Engineer: The target is an oncomodulin-like protein from Neobatrachia, with this sequence: MYKNTYYTENTGSRYKMTSYLSECNIDAALSECKEPGTFKAMKFFRTSEISKLAPAQVKEIFKLLDSNGDESLDKEDVAVFLQKFQSTARSLTDQEICGFFAEGDPNNDGKIGVNEFQDMVLKSAKE

The starting binder is a nanobody, numbered sequentially along its chain: EVQLVESGGGLVKPGGSLRLSCAASGFLEDILLMAWFRQAPGKEREFVSAITVGGLTFYVDSVKGRFTISRDNAKNSLYLQMNSLRAEDTAVYYCAAFSRGRTYSNEGTYWGQGTLVTVSS

Here is the predicted structure of the unmutated complex.
């Protein structure tokens, strides 16, 4: 019997993320925010090199983050943000989720649309 | 540039309530969120609650359902209504304001001096 765990851990969103981002950059970004309270969206975008993607590629990343396909990221989507890049990664703390929305949801409706996400990515390239 | 002044701390019995206030003044244009932190004796400062400039709120699990954060944008004031207080809520409570680029850290851009809340029989 073959061990059945090798594909489950990396088959979902991470595999699709590697169509756009190198595994090395993903792993470096995850390592920088491994400890609770150390995640910063702008830094994660820079280290993973999401900040260098073309707008169409950023839309594809957004679709992978949008678990229920409703074209927005809500608090629950953001809470599991890191898990989209590594299924065993931690959930974001409430403080980290708050910071994400503070940067990405200037209209404060508790949702981040694709345009707001693209703006976040553009800002990260400048910082 | 930004000054924060907390008030409303005091001594209260378990099960009681307090309302903390934080008056903000100075250059507030870049402030993206405001928050309450607390520090109990011998412990690190910990996150309690935050509110974004647009009103989205966040709470640490231990205070959900008991504490309510709010702000009055016209007065540039932040509030924390604390109900059903417990001994473990005893701490110095700090108001913090976070500018762009610092919204994800325990080190706020601006901090008040703190107000003591003691929950004791």
């Amino acid at each position: 019997m073959y061990k059945n765990t090798y594909y489950t851990e990396n088959t979902g969103s991470r595999y699709k993320m590697t169509s756009y981002l190198s595994e090395c950059n993903i792993d470096a970004a995850l390592s920088e925010c491994k400890e609770p309270g150390t995640f910063k969206a702008m830094k994660f975008f820079r280290t993973s090199e999401i900040s260098k993607l073309a707008p169409a590629q950023v839309k594809e990343i957004f679709k992978l983050l949008d678990s229920n396909g409703d074209e927005s990221l809500d608090k629950e989507d953001v809470a599991v943000f890191l898990q989209k890049f590594q299924s065993t990664a931690r959930s974001l703390t409430d403080q980290e989720i708050c910071g994400f929305f503070a940067e990405g949801d200037p209209n404060n409706d508790g949702k981040i649309g694709v345009n707001e996400f693209q703006d976040m990515v553009l800002k990260s390239a400048k910082e | 540039e930004v000054q924060l002044v907390e008030s409303g701390g005091g001594l209260v019995k378990p099960g009681g309530s307090l309302r903390l206030s934080c008056a903000a003044s100075g250059f507030l244009e870049d402030i993206l969120l405001m928050a309450w932190f607390r520090q109990a004796p011998g412990k690190e400062r910990e996150f309690v609650s935050a509110i974004t400039v647009g009103g989205l709120t966040f709470y640490v699990d231990s205070v959900k359902g008991r504490f309510t954060i709010s702000r009055d944008n016209a007065k540039n004031s932040l509030y924390l209504q604390m109900n059903s207080l417990r001994a473990e809520d005893t701490a110095v409570y700090y108001c913090a304001a976070f500018s762009r680029g610092r919204t994800y850290s325990n080190e706020g851009t601006y901090w008040g001096q703190g107000t003591l809340v003691t929950v004791s029989s």

How does it sit on the target?

Analyst: Mostly through CDR2. Binder Phe58 rests against target Lys75, Ile97, Cys98 and Phe101, Leu56 meets target Phe101 and Gly110, and Gly54 makes a backbone hydrogen bond to target Asn108. Binder Leu33 touches target Cys98, while binder Phe47 and Asn106 engage target Gln95. Binder Lys64 forms a salt bridge with target Asp94, and binder Asp61 and Arg100 lie near like charges, target Asp94 and Lys123 respectively. All structures, gains, losses and ties here are computed, not measured.

Engineer: Taking the best design so far as the parent each time, does the Tyr59Asn variant retain less affinity?

Analyst: Yes, it is predicted to retain less. Tyr59 in CDR2 only grazes target Asp94, yet with asparagine the binder cannot be placed reliably. That slight contact doesn't explain the loss.

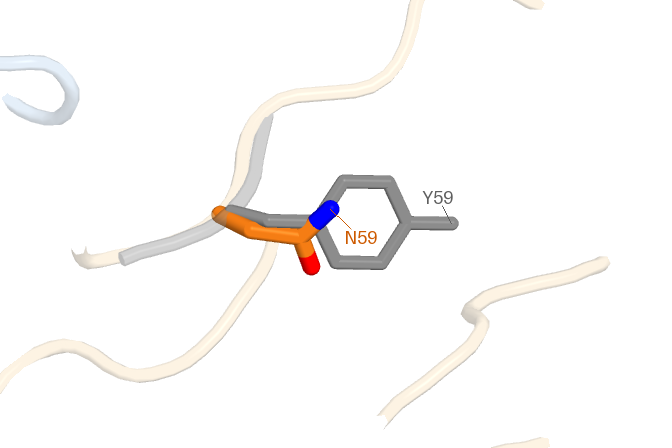
Tyr59Asn is shown with the old side chain gray and the new one orange; target residues, blue in close-ups, are too distant to appear here. Only one of the repeated predictions is pictured each time, with dashes for its possible hydrogen bonds; the text follows the consensus of the predictions, so the two can differ.

Engineer: Does Leu56Gly/Arg100Pro gain or lose affinity?

Analyst: It loses predicted affinity, and its pose is uncertain. Glycine removes the side chain lying against target Phe101 and Gly110, while proline removes a possible repulsion with target Lys123 but constrains CDR3. Either substitution could be responsible.

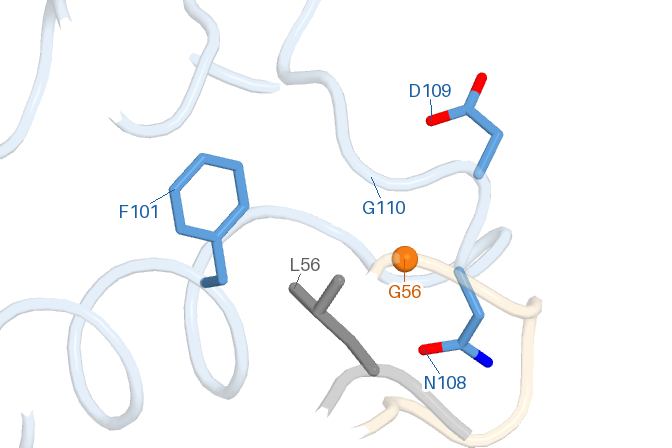
Leu56Gly is shown with target Phe101, Asn108, Asp109 and Gly110.

Engineer: How would Ala50Asp/Gly55Ile change the interaction?

Analyst: It would be expected to weaken it. In the parent's CDR2, Ala50 brushes target Cys98 and Gly55 has no lasting contact. The variant has no dependable pose. A buried charge or lost glycine flexibility could be the cost, but the two aren't separated.

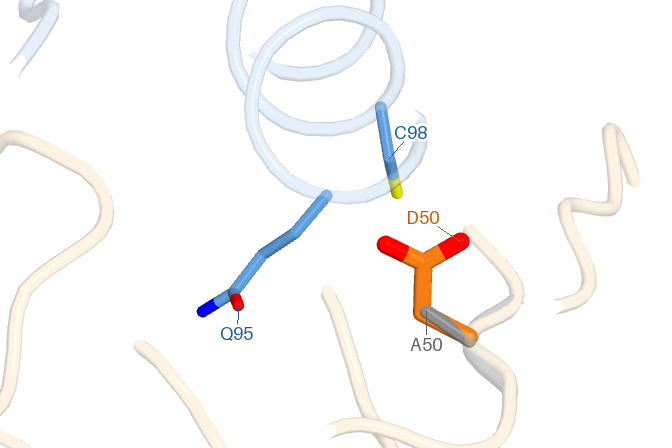
Ala50Asp is laid onto the parent's pose, beside target Gln95 and Cys98.

Engineer: Is Leu32Asn/Leu56Val a gain-of-affinity pair?

Analyst: No, predicted affinity is about unchanged, so the parent stays. Leu32 in CDR1 only skims target Ala102 and Glu103, and valine might preserve some of Leu56's hydrophobic contact with target Phe101. That is tentative, because the variant's placement is unresolved.

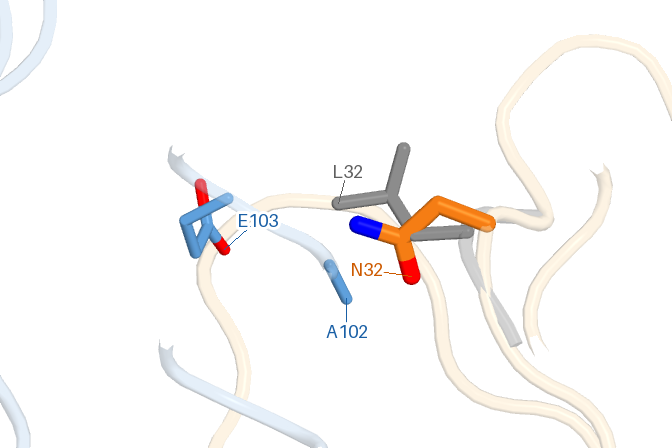
Leu32Asn is laid onto the parent's pose, near target Ala102 and Glu103.

Engineer: Is the Ala50Trp variant predicted to bind more strongly?

Analyst: No, it is predicted to bind more weakly. Alanine's methyl group just reaches target Cys98, and tryptophan leaves no convincing pose, suggesting too little room for an indole.

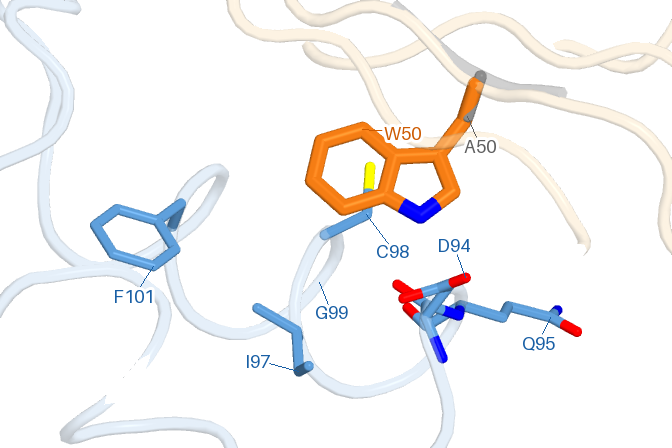
Ala50Trp is laid onto the parent's pose, with target residues including Gln95, Ile97 and Cys98.

Engineer: True or false: Tyr104Met would boost affinity.

Analyst: True, predicted affinity goes up greatly, and this variant becomes the parent. Tyr104 in CDR3 lightly touches target Gln95, Gly99 and Glu103, whereas methionine has no consistent partner here. Binder Phe58 also loses contact with target Phe101, and binder Asn106 its hydrogen bond to target Gln95. The contacts don't explain the gain, though a flexible side chain may let the binder settle more easily.

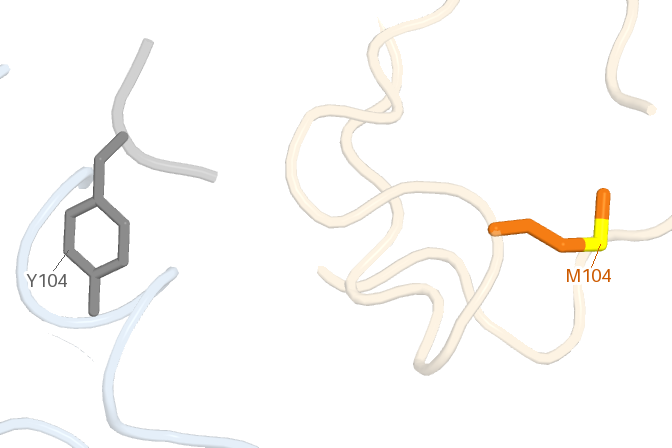
Tyr104Met is shown with the old binder laid onto the new pose and no target residue near enough to draw.

Engineer: Does Tyr59Lys retain less affinity than this new parent?

Analyst: Yes, far less, by prediction. Tyr59 now makes a backbone hydrogen bond to target Asp94, which lysine hardly reaches. The salt bridge from binder Lys64 to that aspartate also disappears, although binder Phe58 regains target Phe101. A second positive charge seems to disturb the existing pairing.

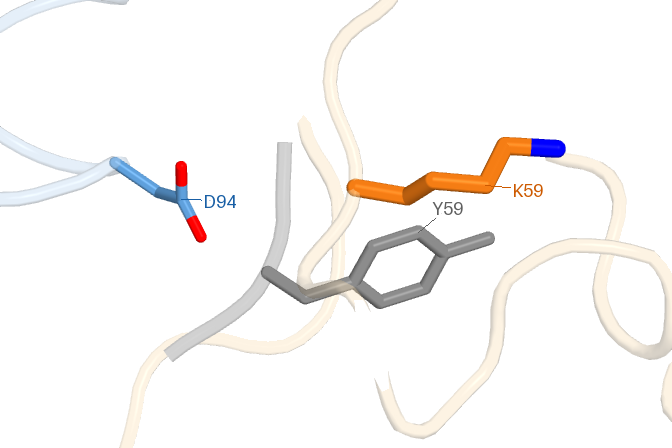
Tyr59Lys is shown with target Asp94.

Engineer: Does Ser99Arg gain or lose affinity?

Analyst: Neither; modelled affinity is roughly conserved, and serine stays. Neither side chain at this CDR3 position holds a target contact, so the added charge apparently finds no partner.

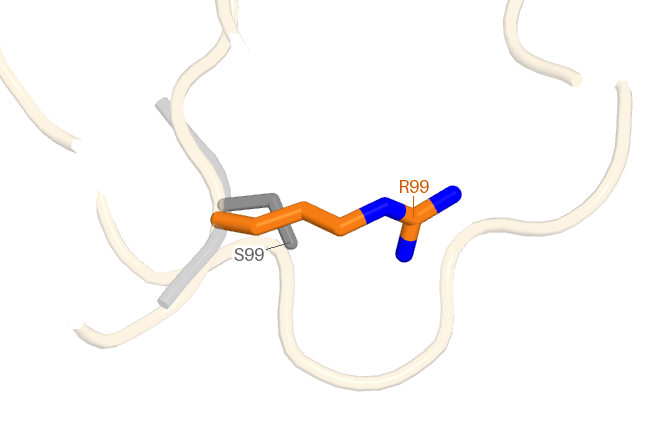
Ser99Arg is shown with no target residue close enough to draw.

Engineer: How would Phe58Val/Tyr59Val change the interaction?

Analyst: It is predicted to weaken it severely. Phe58 spans target Lys75, Asp94, Ile97 and Cys98, but valine keeps only the cysteine. Binder position 59 loses its backbone hydrogen bond to target Asp94, and the pose shifts. Short, branched side chains probably cannot cover this surface, though their separate effects are unknown.

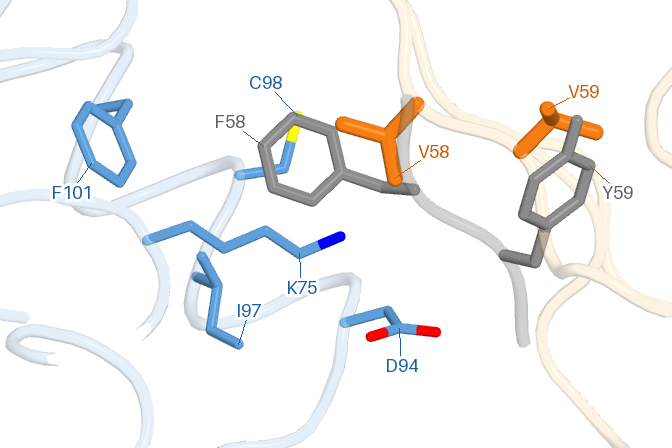
Phe58Val/Tyr59Val is shown with target Lys75, Asp94, Ile97, Cys98 and Phe101.

Engineer: Is Tyr59Phe a gain-of-affinity substitution?

Analyst: No, computed affinity is essentially unchanged, and tyrosine is kept. The backbone hydrogen bond to target Asp94 survives, so the hydroxyl looks dispensable. Given the losses with asparagine and lysine, the aromatic ring may be what holds this segment in position.

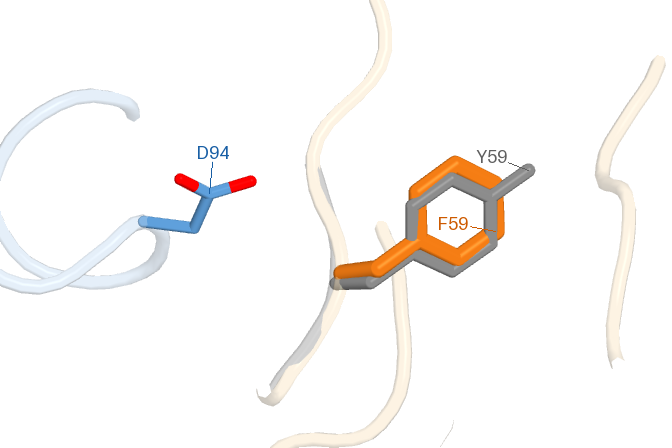
Tyr59Phe is shown with target Asp94.

Engineer: Is Leu32Ile/Val53Thr predicted to bind more strongly?

Analyst: Yes, it is modelled to bind more strongly, and both substitutions carry forward. Ile32 keeps leucine's contacts with target Ala102 and Asn108. In CDR2, Val53 merely leans on target Asn108, whereas the similarly shaped threonine hydrogen-bonds to it. Binder Leu56 also picks up target Lys75. The new bond is a plausible contributor, but neither substitution appears alone.

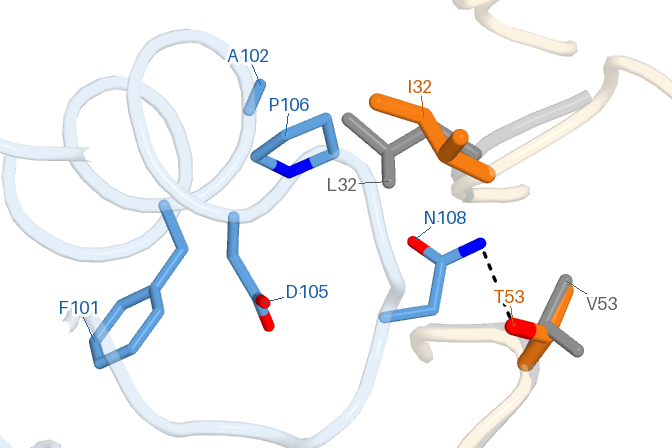
Leu32Ile/Val53Thr is shown with target residues including Ala102, Pro106 and Asn108.

Engineer: True or false: Ala50Trp would boost affinity in this parent.

Analyst: False; predicted affinity drops sharply. Alanine's light touch on target Cys98 again gives way to an undetermined pose. Losses in two backgrounds suggest that this position needs to stay small.

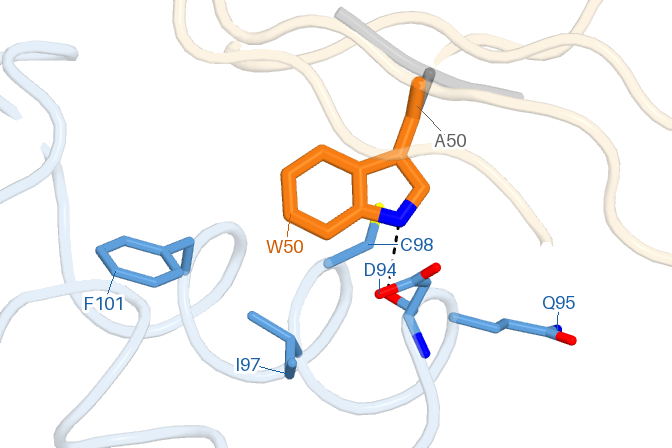
Ala50Trp is shown with target Asp94, Gln95, Ile97, Cys98 and Phe101.

Engineer: Does the Leu56Asp variant retain less affinity?

Analyst: Yes, it is expected to retain far less. Leucine lies against target Lys75 and Phe101, and with aspartate no trustworthy pose emerges. Although a lysine is nearby, putting a carboxylate beside the phenyl ring probably costs more than charge pairing could repay.

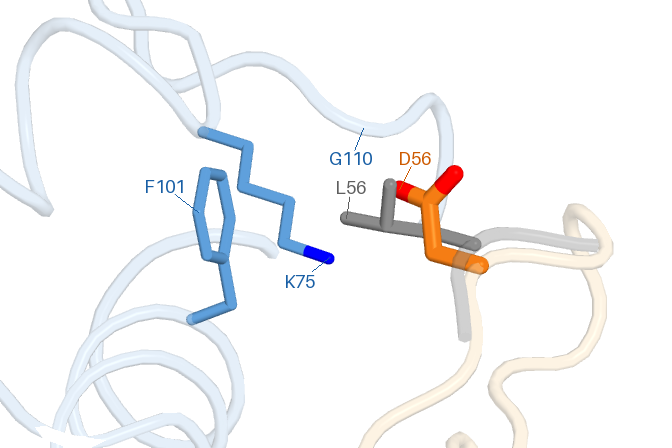
Leu56Asp is shown with target Lys75, Phe101 and Gly110.

Engineer: Does Phe58Trp gain or lose affinity?

Analyst: It loses a great deal of predicted affinity. Tryptophan keeps target Cys98 and reaches Phe101, but gives up target Lys75, Asp94 and Ile97 as the binder reorients. Aromatic character alone seems insufficient, and the site probably suits phenylalanine's size.

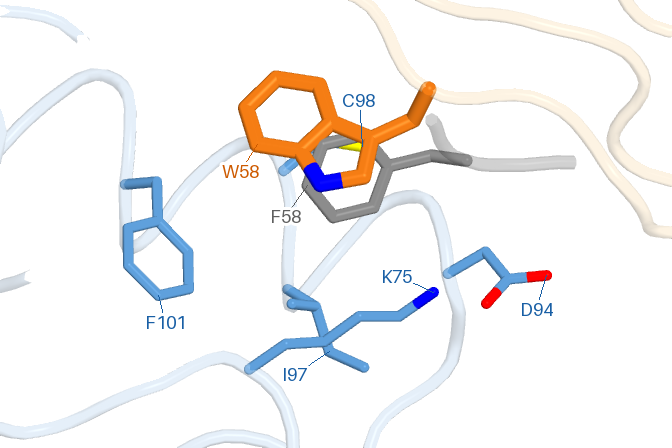
Phe58Trp is shown with target Lys75, Asp94, Ile97, Cys98 and Phe101.

Engineer: How would Thr52Phe change the interaction?

Analyst: It is predicted to strengthen it, making this variant the parent. Thr52 in CDR2 has no stable contact, while phenylalanine settles against target Cys98, Phe101 and Ala102. Covering that hydrophobic helix face likely outweighs the contact lost between binder Leu56 and target Lys75.

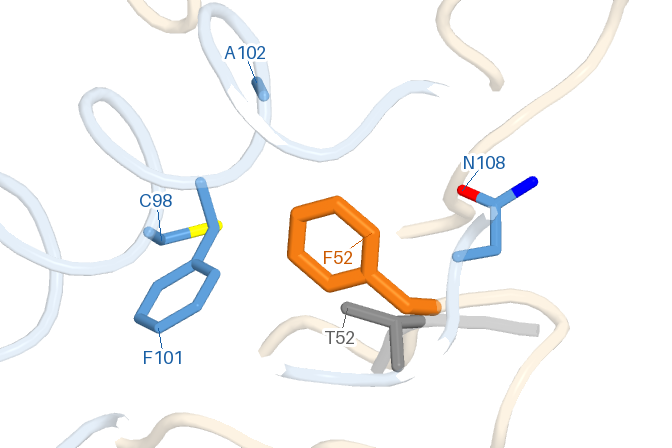
Thr52Phe is shown with target Cys98, Phe101, Ala102 and Asn108.

Engineer: Is Thr53His a gain-of-affinity substitution?

Analyst: No, predicted affinity is about the same, so threonine remains. Histidine trades the hydrogen bond to target Asn108 for a glancing contact, which suggests that the bond isn't essential in this parent.

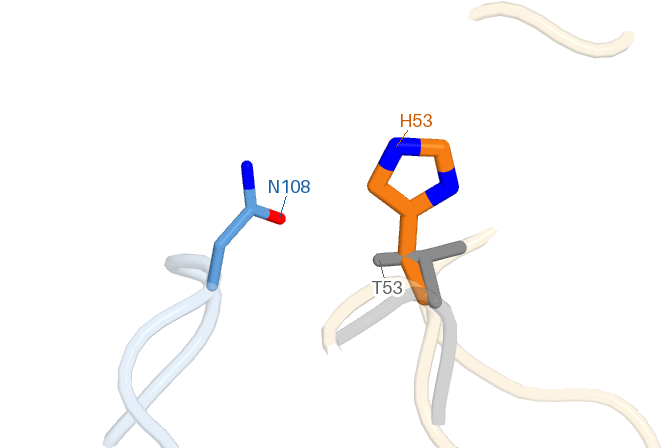
Thr53His is shown with target Asn108.

Engineer: Is the Leu33Trp variant predicted to bind more strongly?

Analyst: No, its modelled binding is weaker. Leu33 in CDR1 now only brushes target Cys98 and Ala102. Tryptophan presses against both, and binder Leu56 regains target Lys75. Those added contacts don't account for the loss, though the indole may crowd binder Phe52, which uses the same patch.

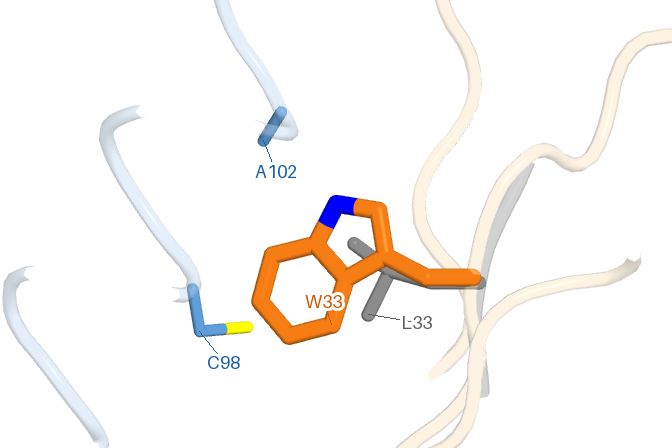
Leu33Trp is shown with target Cys98 and Ala102.

Engineer: True or false: Ser105Thr would boost affinity.

Analyst: False; computed affinity stays about level, and the parent is kept. Neither residue at this CDR3 position engages the target consistently, so the extra methyl probably has nothing to meet.

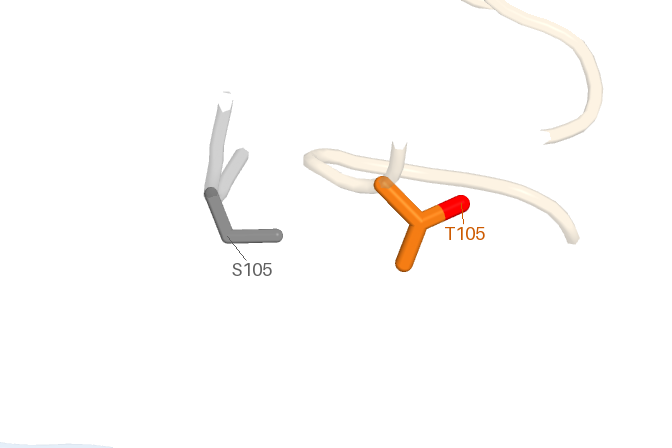
Ser105Thr is shown with the old binder laid onto the new pose and no target residue near enough to draw.

Engineer: Which design ranks highest overall?

Analyst: The Leu32Ile/Thr52Phe/Val53Thr/Tyr104Met variant, which is predicted to bind far better than the start, with moderate confidence in its interface. Its sequence is: EVQLVESGGGLVKPGGSLRLSCAASGFLEDIILMAWFRQAPGKEREFVSAIFTGGLTFYVDSVKGRFTISRDNAKNSLYLQMNSLRAEDTAVYYCAAFSRGRTMSNEGTYWGQGTLVTVSS

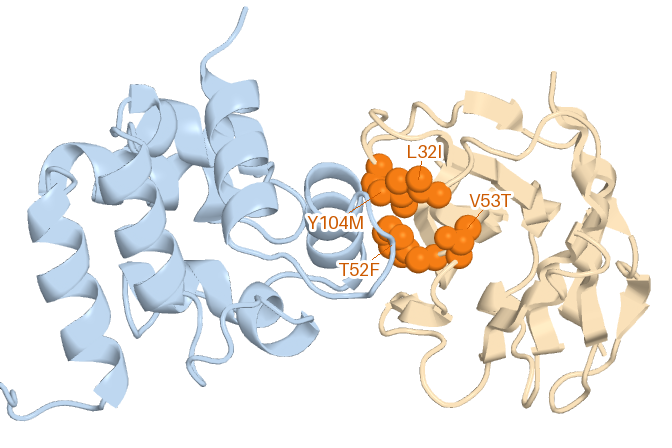
The final complex shows the target in pale blue and the binder in pale orange, with the Leu32Ile/Thr52Phe/Val53Thr/Tyr104Met side chains as orange spheres.

Engineer: What does this target want from a binder?

Analyst: The predictions favor hydrophobic cover from CDR2 over the target helix around Cys98, Phe101 and Ala102, with phenylalanine at binder positions 52 and 58 and an aliphatic residue such as leucine at 56. Binder Ile32 adds contact with target Ala102, and binder Phe47 with target Gln95. Methionine is strongly favored over tyrosine at binder position 104, and in the final design it lies against target Cys98 and Gly99.

Polar contacts border this patch. Target Asp94 takes a salt bridge from binder Lys64 and a backbone hydrogen bond from position 59, where tyrosine or phenylalanine serves. Binder Thr57 makes a backbone hydrogen bond to target Lys75, and Thr53 bonds to target Asn108, although histidine does about as well there.

On the binder, the predictions disfavor tryptophan at 33, 50 or 58, aspartate at 56, asparagine or lysine at 59, and valines at 58 and 59 together. Added bulk is favored at 52, where it reaches target surface the smaller residue misses, but neighboring positions appear to have little room to spare.